# Substitutions in a minibinder against a LOB domain-containing protein

The target is a LOB domain-containing protein from Mesangiospermae.

Target sequence: MGSSSDTACTVATAPPSPTPTSPPPQLAATTVVLSPCAACKILRRRCVDRCVLAPYFPPTEPHKFTTAHRVFGASNIIKLLQASSYS

Starting binder: MPKKLKGLTPKNIVRIILLLSEPADSAKEIKKDAKKIAKMVPEETLDALQENVEEAAKKGDPGFAKQARAIFREAKKIKKAS

The predicted pose of the binder on its target:
């Protein structure tokens, strides 16, 4: 069994160490980052996968919920959504 | 018990809420908003929706309650004309 006497591969490869010296810009990643939705964030409640507000008040657009909340209040918005779900 | 909004989907409710939360500064804007609401809301549901919206807005901002009433009045006219 020949050992390492070959001397053919003496060049060390560069280590695959990433350098976190500067953060890369993340344009598209901001759209898939987090729950809760904007509504649940403002209401300080847990946002579940079936949140009735989440499809309409994404965390990227907090102004939508803030505007509606100022005029109607969260309870009235939820009541209106619940009323439409019952027929 | 909240008033039932028959024939009105949650998606359209949200669109209406957002539409009514923006100021309508002119009669032209009011009529444009009313046309959108008339398309989304059945005639038999307009009264129930108006009542819920006006009650909610009176507690928050009475100026928006007046705006909402004007928009629903125009939407009813559009439904009657169709």
């Amino acid at each position: 069994m020949g050992s390492s006497s070959d001397t053919a591969c003496t060049v060390a490869t560069a280590p695959p160490s990433p350098t976190p010296t500067s953060p890369p810009p993340q344009l598209a990643a901001t759209t898939v980052v987090l729950s809760p939705c904007a509504a649940c964030k403002i209401l300080r409640r847990r946002c579940v996968d079936r949140c009735v507000l989440a499809p309409y008040f994404p965390p990227t657009e907090p102004h939508k919920f803030t505007t509606a909340h100022r005029v109607f209040g969260a309870s009235n918005i939820i009541k209106l959504l619940q009323a439409s779900s019952y027929s | 018990m909240p008033k039932k909004l028959k024939g009105l989907t949650p998606k359209n409710i949200v669109r209406i809420i957002l539409l009514l939360s923006e100021p309508a500064d002119s009669a032209k804007e009011i009529k444009k908003d009313a046309k959108k609401i008339a398309k989304m809301v059945p005639e038999e549901t307009l009264d129930a929706l108006q009542e819920n919206v006006e009650e909610a807005a009176k507690k928050g901002d009475p100026g928006f309650a007046k705006q909402a009433r004007a928009i629903f009045r125009e939407a009813k006219k559009i439904k009657k004309a169709s």

All structures and binding effects described here are model predictions, not experimental measurements.

1. F64→Y/K80→R is predicted to be harmless but no help, so the starting design stays. Either ring at position 64, in binder helix 4, rests against target V71, and position 80 makes no lasting contact as lysine or arginine.

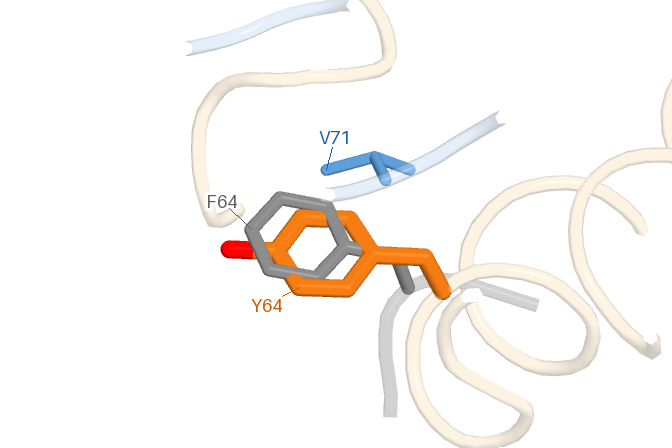
F64→Y beside target V71, with the old side chain gray, the new one orange and target residues blue. Throughout, dashed lines are the polar contacts of just the one model drawn; the text counts only contacts that most of the models share.

2. With K11→P/G60→R, the modelled interface improves, and both substitutions are kept. Proline preserves the lysine's contact with target Y56. In binder helix 3, glycine only grazes the target, whereas arginine lies along target V71, F72 and G73 and hydrogen-bonds to the H69 backbone. That reach is a plausible explanation, though the proline may contribute.

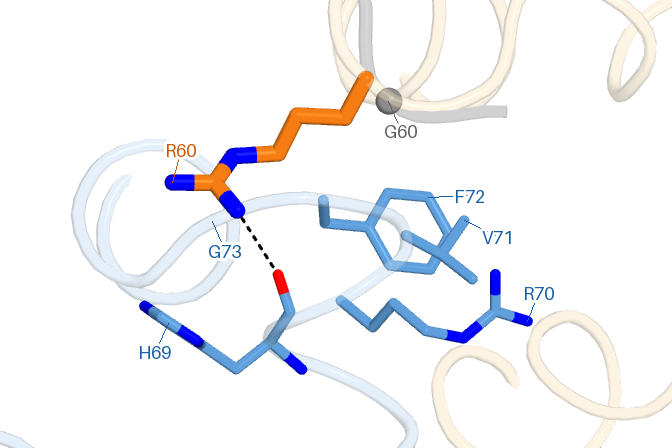
G60→R with target H69, R70, V71, F72 and G73.

3. K3→I/L5→S ranks worse than the best design so far and is dropped. In the binder's N-terminal loop, L5 sits against target A83 and shares a backbone hydrogen bond with it; serine does neither. K3 has little contact to lose, making position 5 the likelier cause.

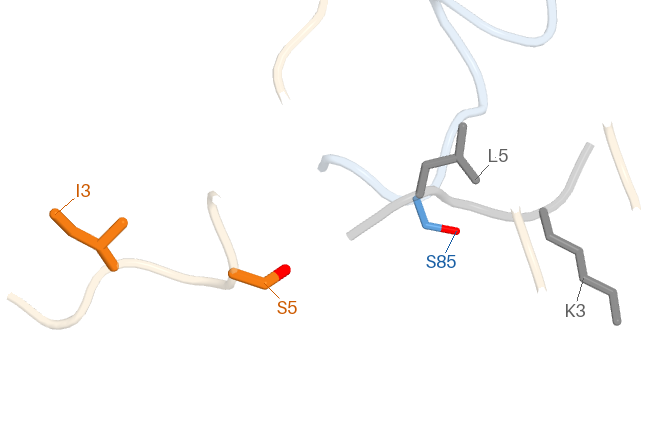
L5→S and K3→I near target S85, with the old binder superimposed on the new pose.

4. L5→V/S21→D is expected to hurt considerably. Valine retains the contacts with target A83, and aspartate, in binder helix 1, adds a salt bridge to target R70. However, binder V14 and I17 lose target L81 and L80, respectively, so the new charge pair may come at the expense of hydrophobic packing.

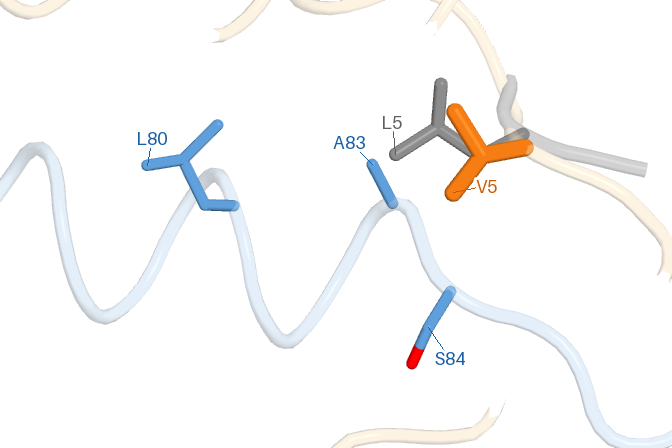
L5→V beside target L80, A83 and S84.

5. The modelled interface deteriorates with L8→I/L18→K/A57→F. Position 8 keeps its backbone bond, lysine gains a hydrogen bond to the target Y56 backbone, and phenylalanine extends position 57 from target F72 to V71. Meanwhile, binder R60 loses target H69 and V71, perhaps displaced by the ring.

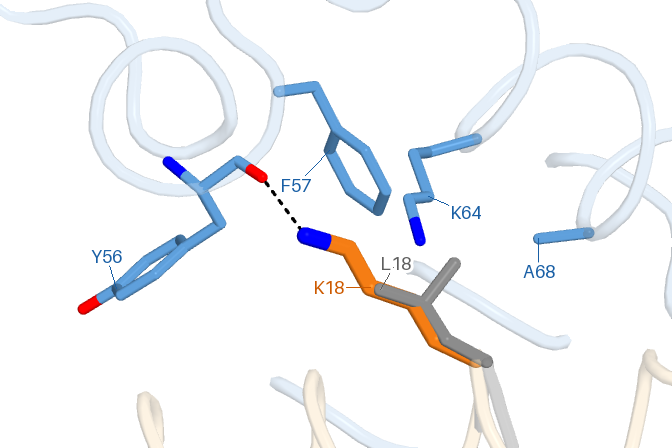
L18→K among target Y56, F57, K64 and A68.

6. P10→R/K35→R is predicted to be helpful and becomes the best design so far. At the start of binder helix 1, proline touches target S84 and Y86; arginine instead lies against Y56 and L81 and donates a hydrogen bond to the L81 backbone, which proline cannot do. Position 35 stays off the interface, so R10 probably matters more.

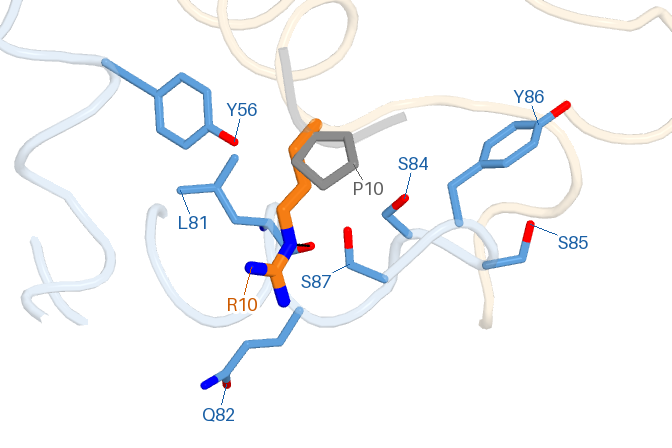
P10→R with target Y56, L81, S84 and Y86.

7. L5→N/E22→T ranks far worse. Asparagine holds on to target A83 but loses the leucine's backbone bonding to S85, and binder P2, L8 and T9 also lose contacts. Threonine gives up only a marginal contact with target T67. A polar residue at position 5 may loosen the whole N-terminal loop.

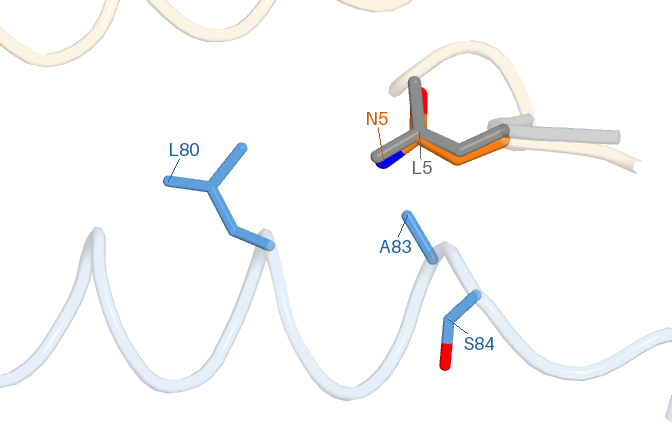
L5→N beside target L80, A83 and S84.

8. R10→E/A57→S is predicted to be harmful. Glutamate hydrogen-bonds to target Y56 but forfeits the arginine's packing and its bond to the target L81 backbone, as expected for a carboxylate that cannot donate to a carbonyl. Serine still meets target F72, although its hydroxyl may suit that ring poorly.

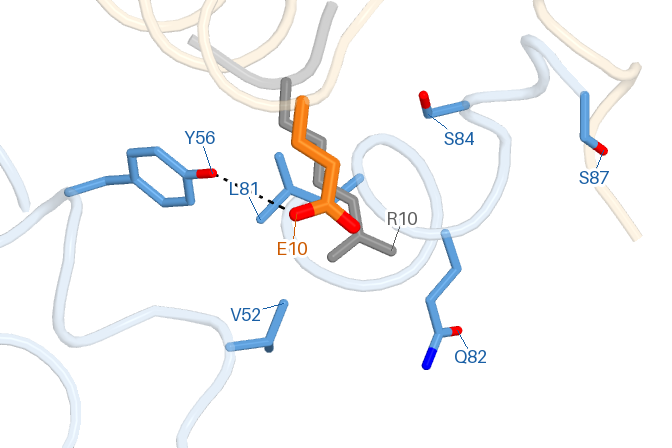
R10→E with target V52, Y56, L81 and Q82.

9. A56→W/A57→L ranks worse. In binder helix 3, tryptophan trades the alanine's contact with target F72 and backbone bond to N76 for contacts with K79 and L80. Leucine adds target V71 while keeping F72. Binder N52 loses target L80, which suggests crowding, but the pair does not isolate a cause.

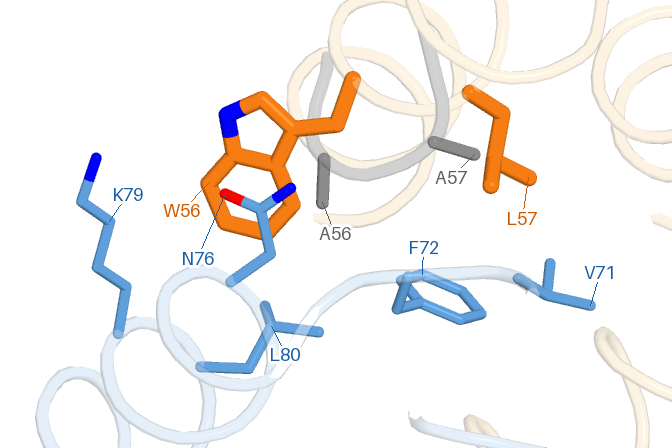
A56→W and A57→L against target V71, F72, N76, K79 and L80.

10. V14→Y/I17→L leaves the ranking essentially unchanged and is not kept. Tyrosine adds target F57 and a hydrogen bond to the Y56 backbone, while leucine adds target I77 to F72 and L80. Binder P11 and A56 lose packing, possibly cancelling these gains along helix 1.

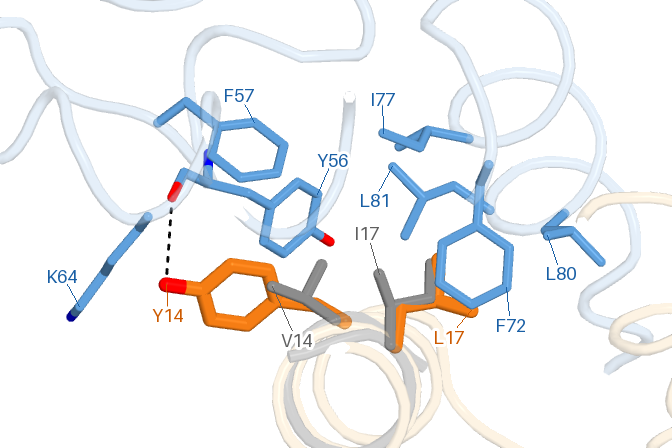
V14→Y and I17→L with target Y56, F57, F72, I77 and L80.

11. P2→A/N52→L is expected to hurt. Alanine loses the proline's contact with target K79, and leucine, in binder helix 3, only repeats the asparagine's contact with target L80. Hydrogen bonds from the binder backbone to target S85 and N76 are also lost, so the added hydrophobicity seems to buy little.

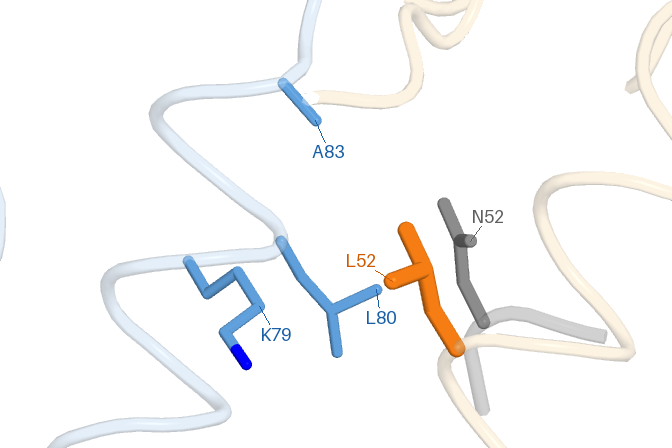
N52→L beside target K79, L80 and A83.

12. With R10→M/D61→N, the modelled interface deteriorates sharply. Methionine still covers target Y56 and L81 but cannot donate the hydrogen bond to the L81 backbone. Binder loop position 61 only brushes target V71 either way, so the likelier loss is the arginine's polar tip.

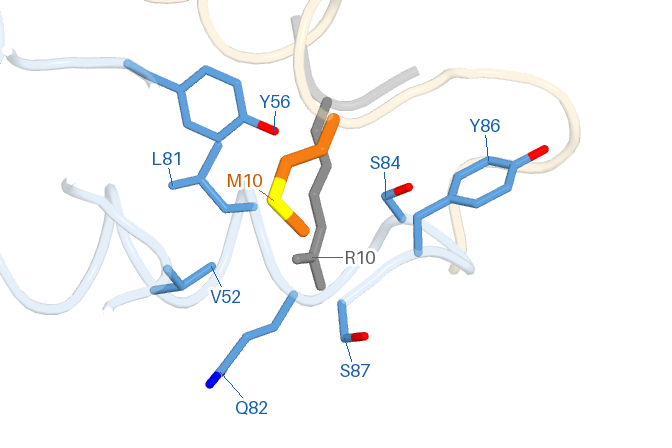
R10→M with target Y56, L81, S84 and Y86.

13. R60→Y/F64→Q ranks worse than the best design so far. Tyrosine spans target V71, F72 and G73 as arginine does, but misses the H69 backbone. Glutamine keeps target V71 and loses the phenylalanine's contact with F72. Either loss could account for the result.

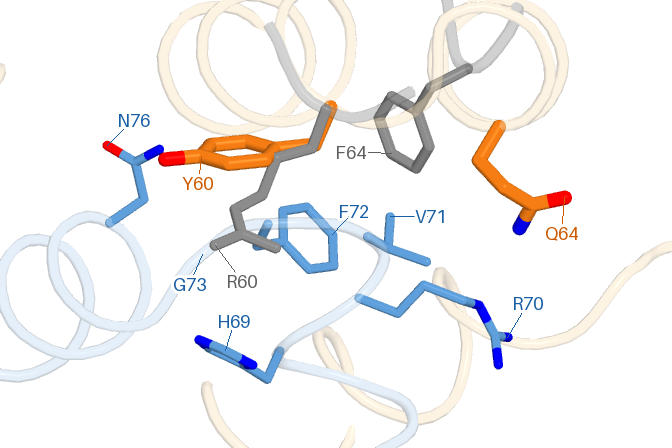
R60→Y and F64→Q near target H69, V71, F72 and G73.

14. T9→Q/N52→F is predicted to be very harmful. Glutamine gives up the threonine's contact with target Y86, while phenylalanine spreads from target L80 onto N76 and K79. Binder P2, L5 and L8 all lose interactions, suggesting that one or both substitutions unsettle the N-terminal loop.

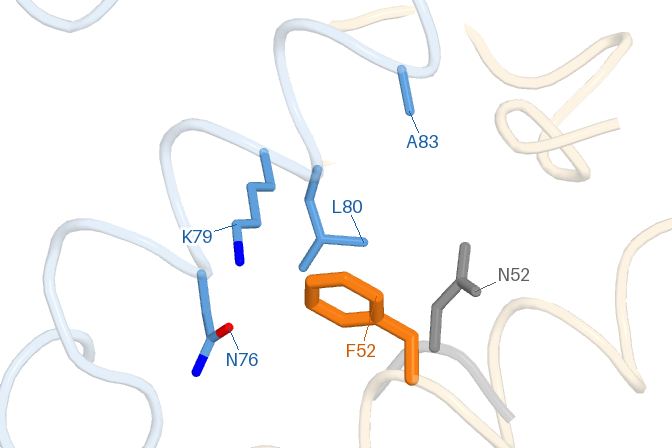
N52→F against target N76, K79, L80 and A83.

15. I13→V/S21→A/A57→L ranks better, and all three are carried forward. Valine keeps target L80 and L81 but releases S84. Alanine, beside target T67, and leucine, beside target F72, both gain V71, and binder L20 and V53 now reach F72. Better nonpolar cover of this patch may explain the gain. A57→L also appears in variant 9, which points suspicion there toward the tryptophan.

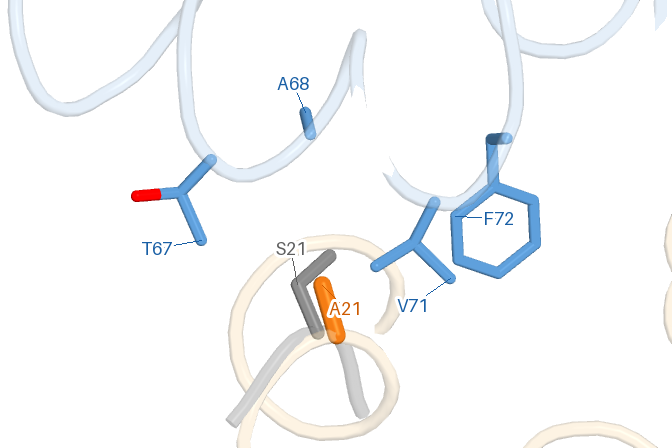
S21→A with target T67, A68, V71 and F72.

16. L8→Y/F64→V is expected to hurt badly. The backbone bond from binder position 8 shifts from target S84 to S85, and valine still touches target V71 as phenylalanine does. These small differences do not explain so large a drop.

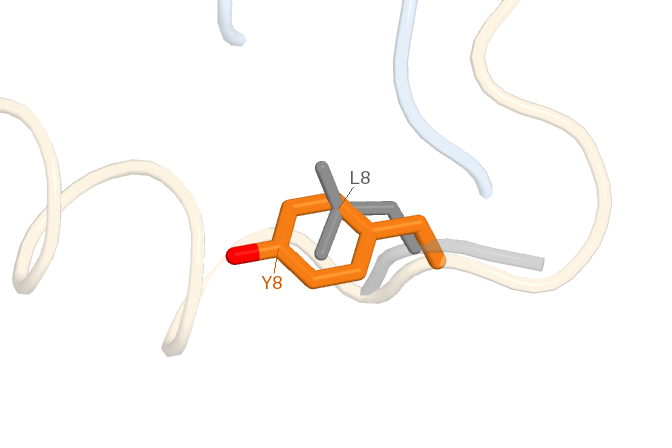
L8→Y, with no target residue close enough to draw.

17. The modelled interface deteriorates markedly with K4→G/A21→F. The ring adds target A68 and F72 to the alanine's contacts, but binder L20 and R60 lose interactions with F72, as though pushed aside. Glycine removes only a glancing contact with target A83, although it could make the loop more flexible.

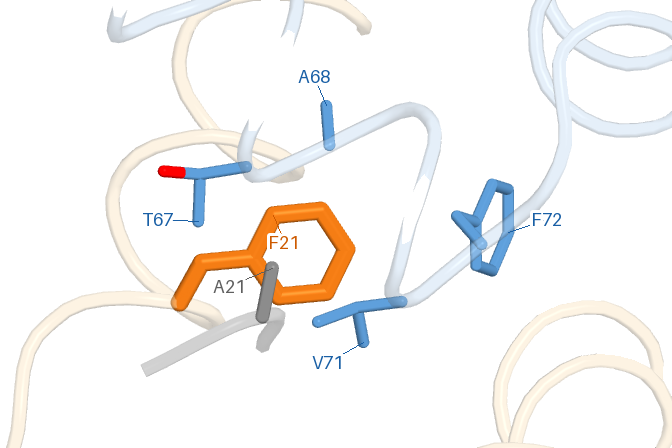
A21→F against target T67, A68, V71 and F72.

18. N52→W/R60→N ranks far worse. Tryptophan turns a marginal position into a broad contact with target F72, N76, K79 and L80. At position 60, asparagine still bonds to the target F72 backbone but loses the arginine's bonds to H69 and V71, along with its packing. Shorter reach, added bulk or both may be responsible.

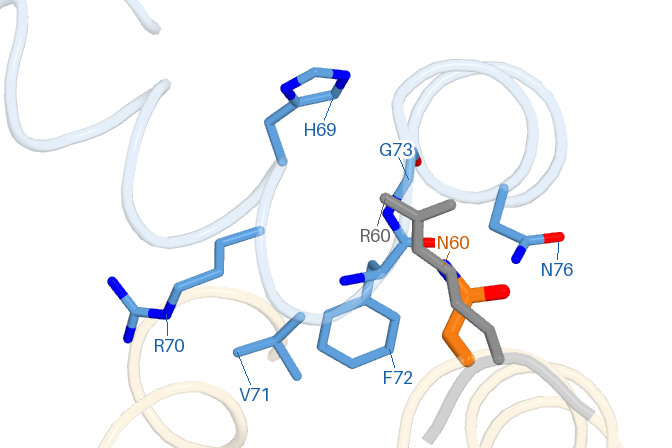
R60→N near target H69, V71, F72 and G73.

19. V13→I/A21→T is predicted to be harmful. Isoleucine regains target S84 and threonine adds target F72, so the contacts offer no clear explanation. One possibility is that a branched, polar side chain fits beside target V71 less comfortably than alanine.

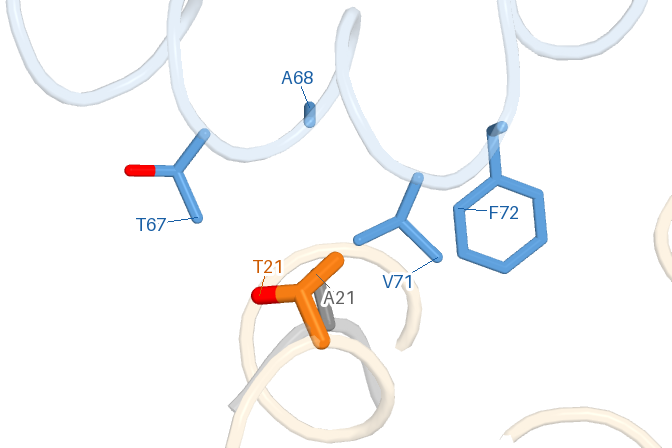
A21→T with target T67, A68, V71 and F72.

The best design overall is variant 15, which carries P10→R/K11→P/I13→V/S21→A/K35→R/A57→L/G60→R. It ranks far better than the start, and its interface is predicted with confidence.

Final binder: MPKKLKGLTRPNVVRIILLLAEPADSAKEIKKDARKIAKMVPEETLDALQENVEEALKKRDPGFAKQARAIFREAKKIKKAS

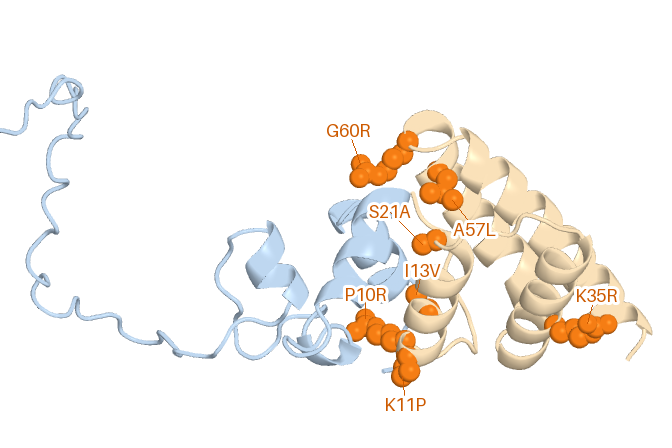
The final complex, with the target pale blue, the binder pale orange and the substituted side chains as orange spheres.

The predictions favor a hydrophobic center built from modest side chains. Binder V13, V14 and I17 together cover target Y56, F57, I77, L80 and L81, while binder L20, A21, V53, L57 and F64 surround target V71 and F72. On either side, they favor arginine at binder positions 10 and 60, long enough to lie along the surface and donate hydrogen bonds to the target backbone around L81 and H69. Binder P2, L5 and L8 hold the N-terminal loop against target K79, A83 and S84.

They disfavor variants that replace those arginines or L5, shrink binder F64, or put large rings at binder positions 21, 52 or 56, although each of these changes is tested only alongside another. Extra contacts alone are a poor guide: the favored design covers the target's hydrophobic patch while keeping the surrounding backbone within hydrogen-bonding reach.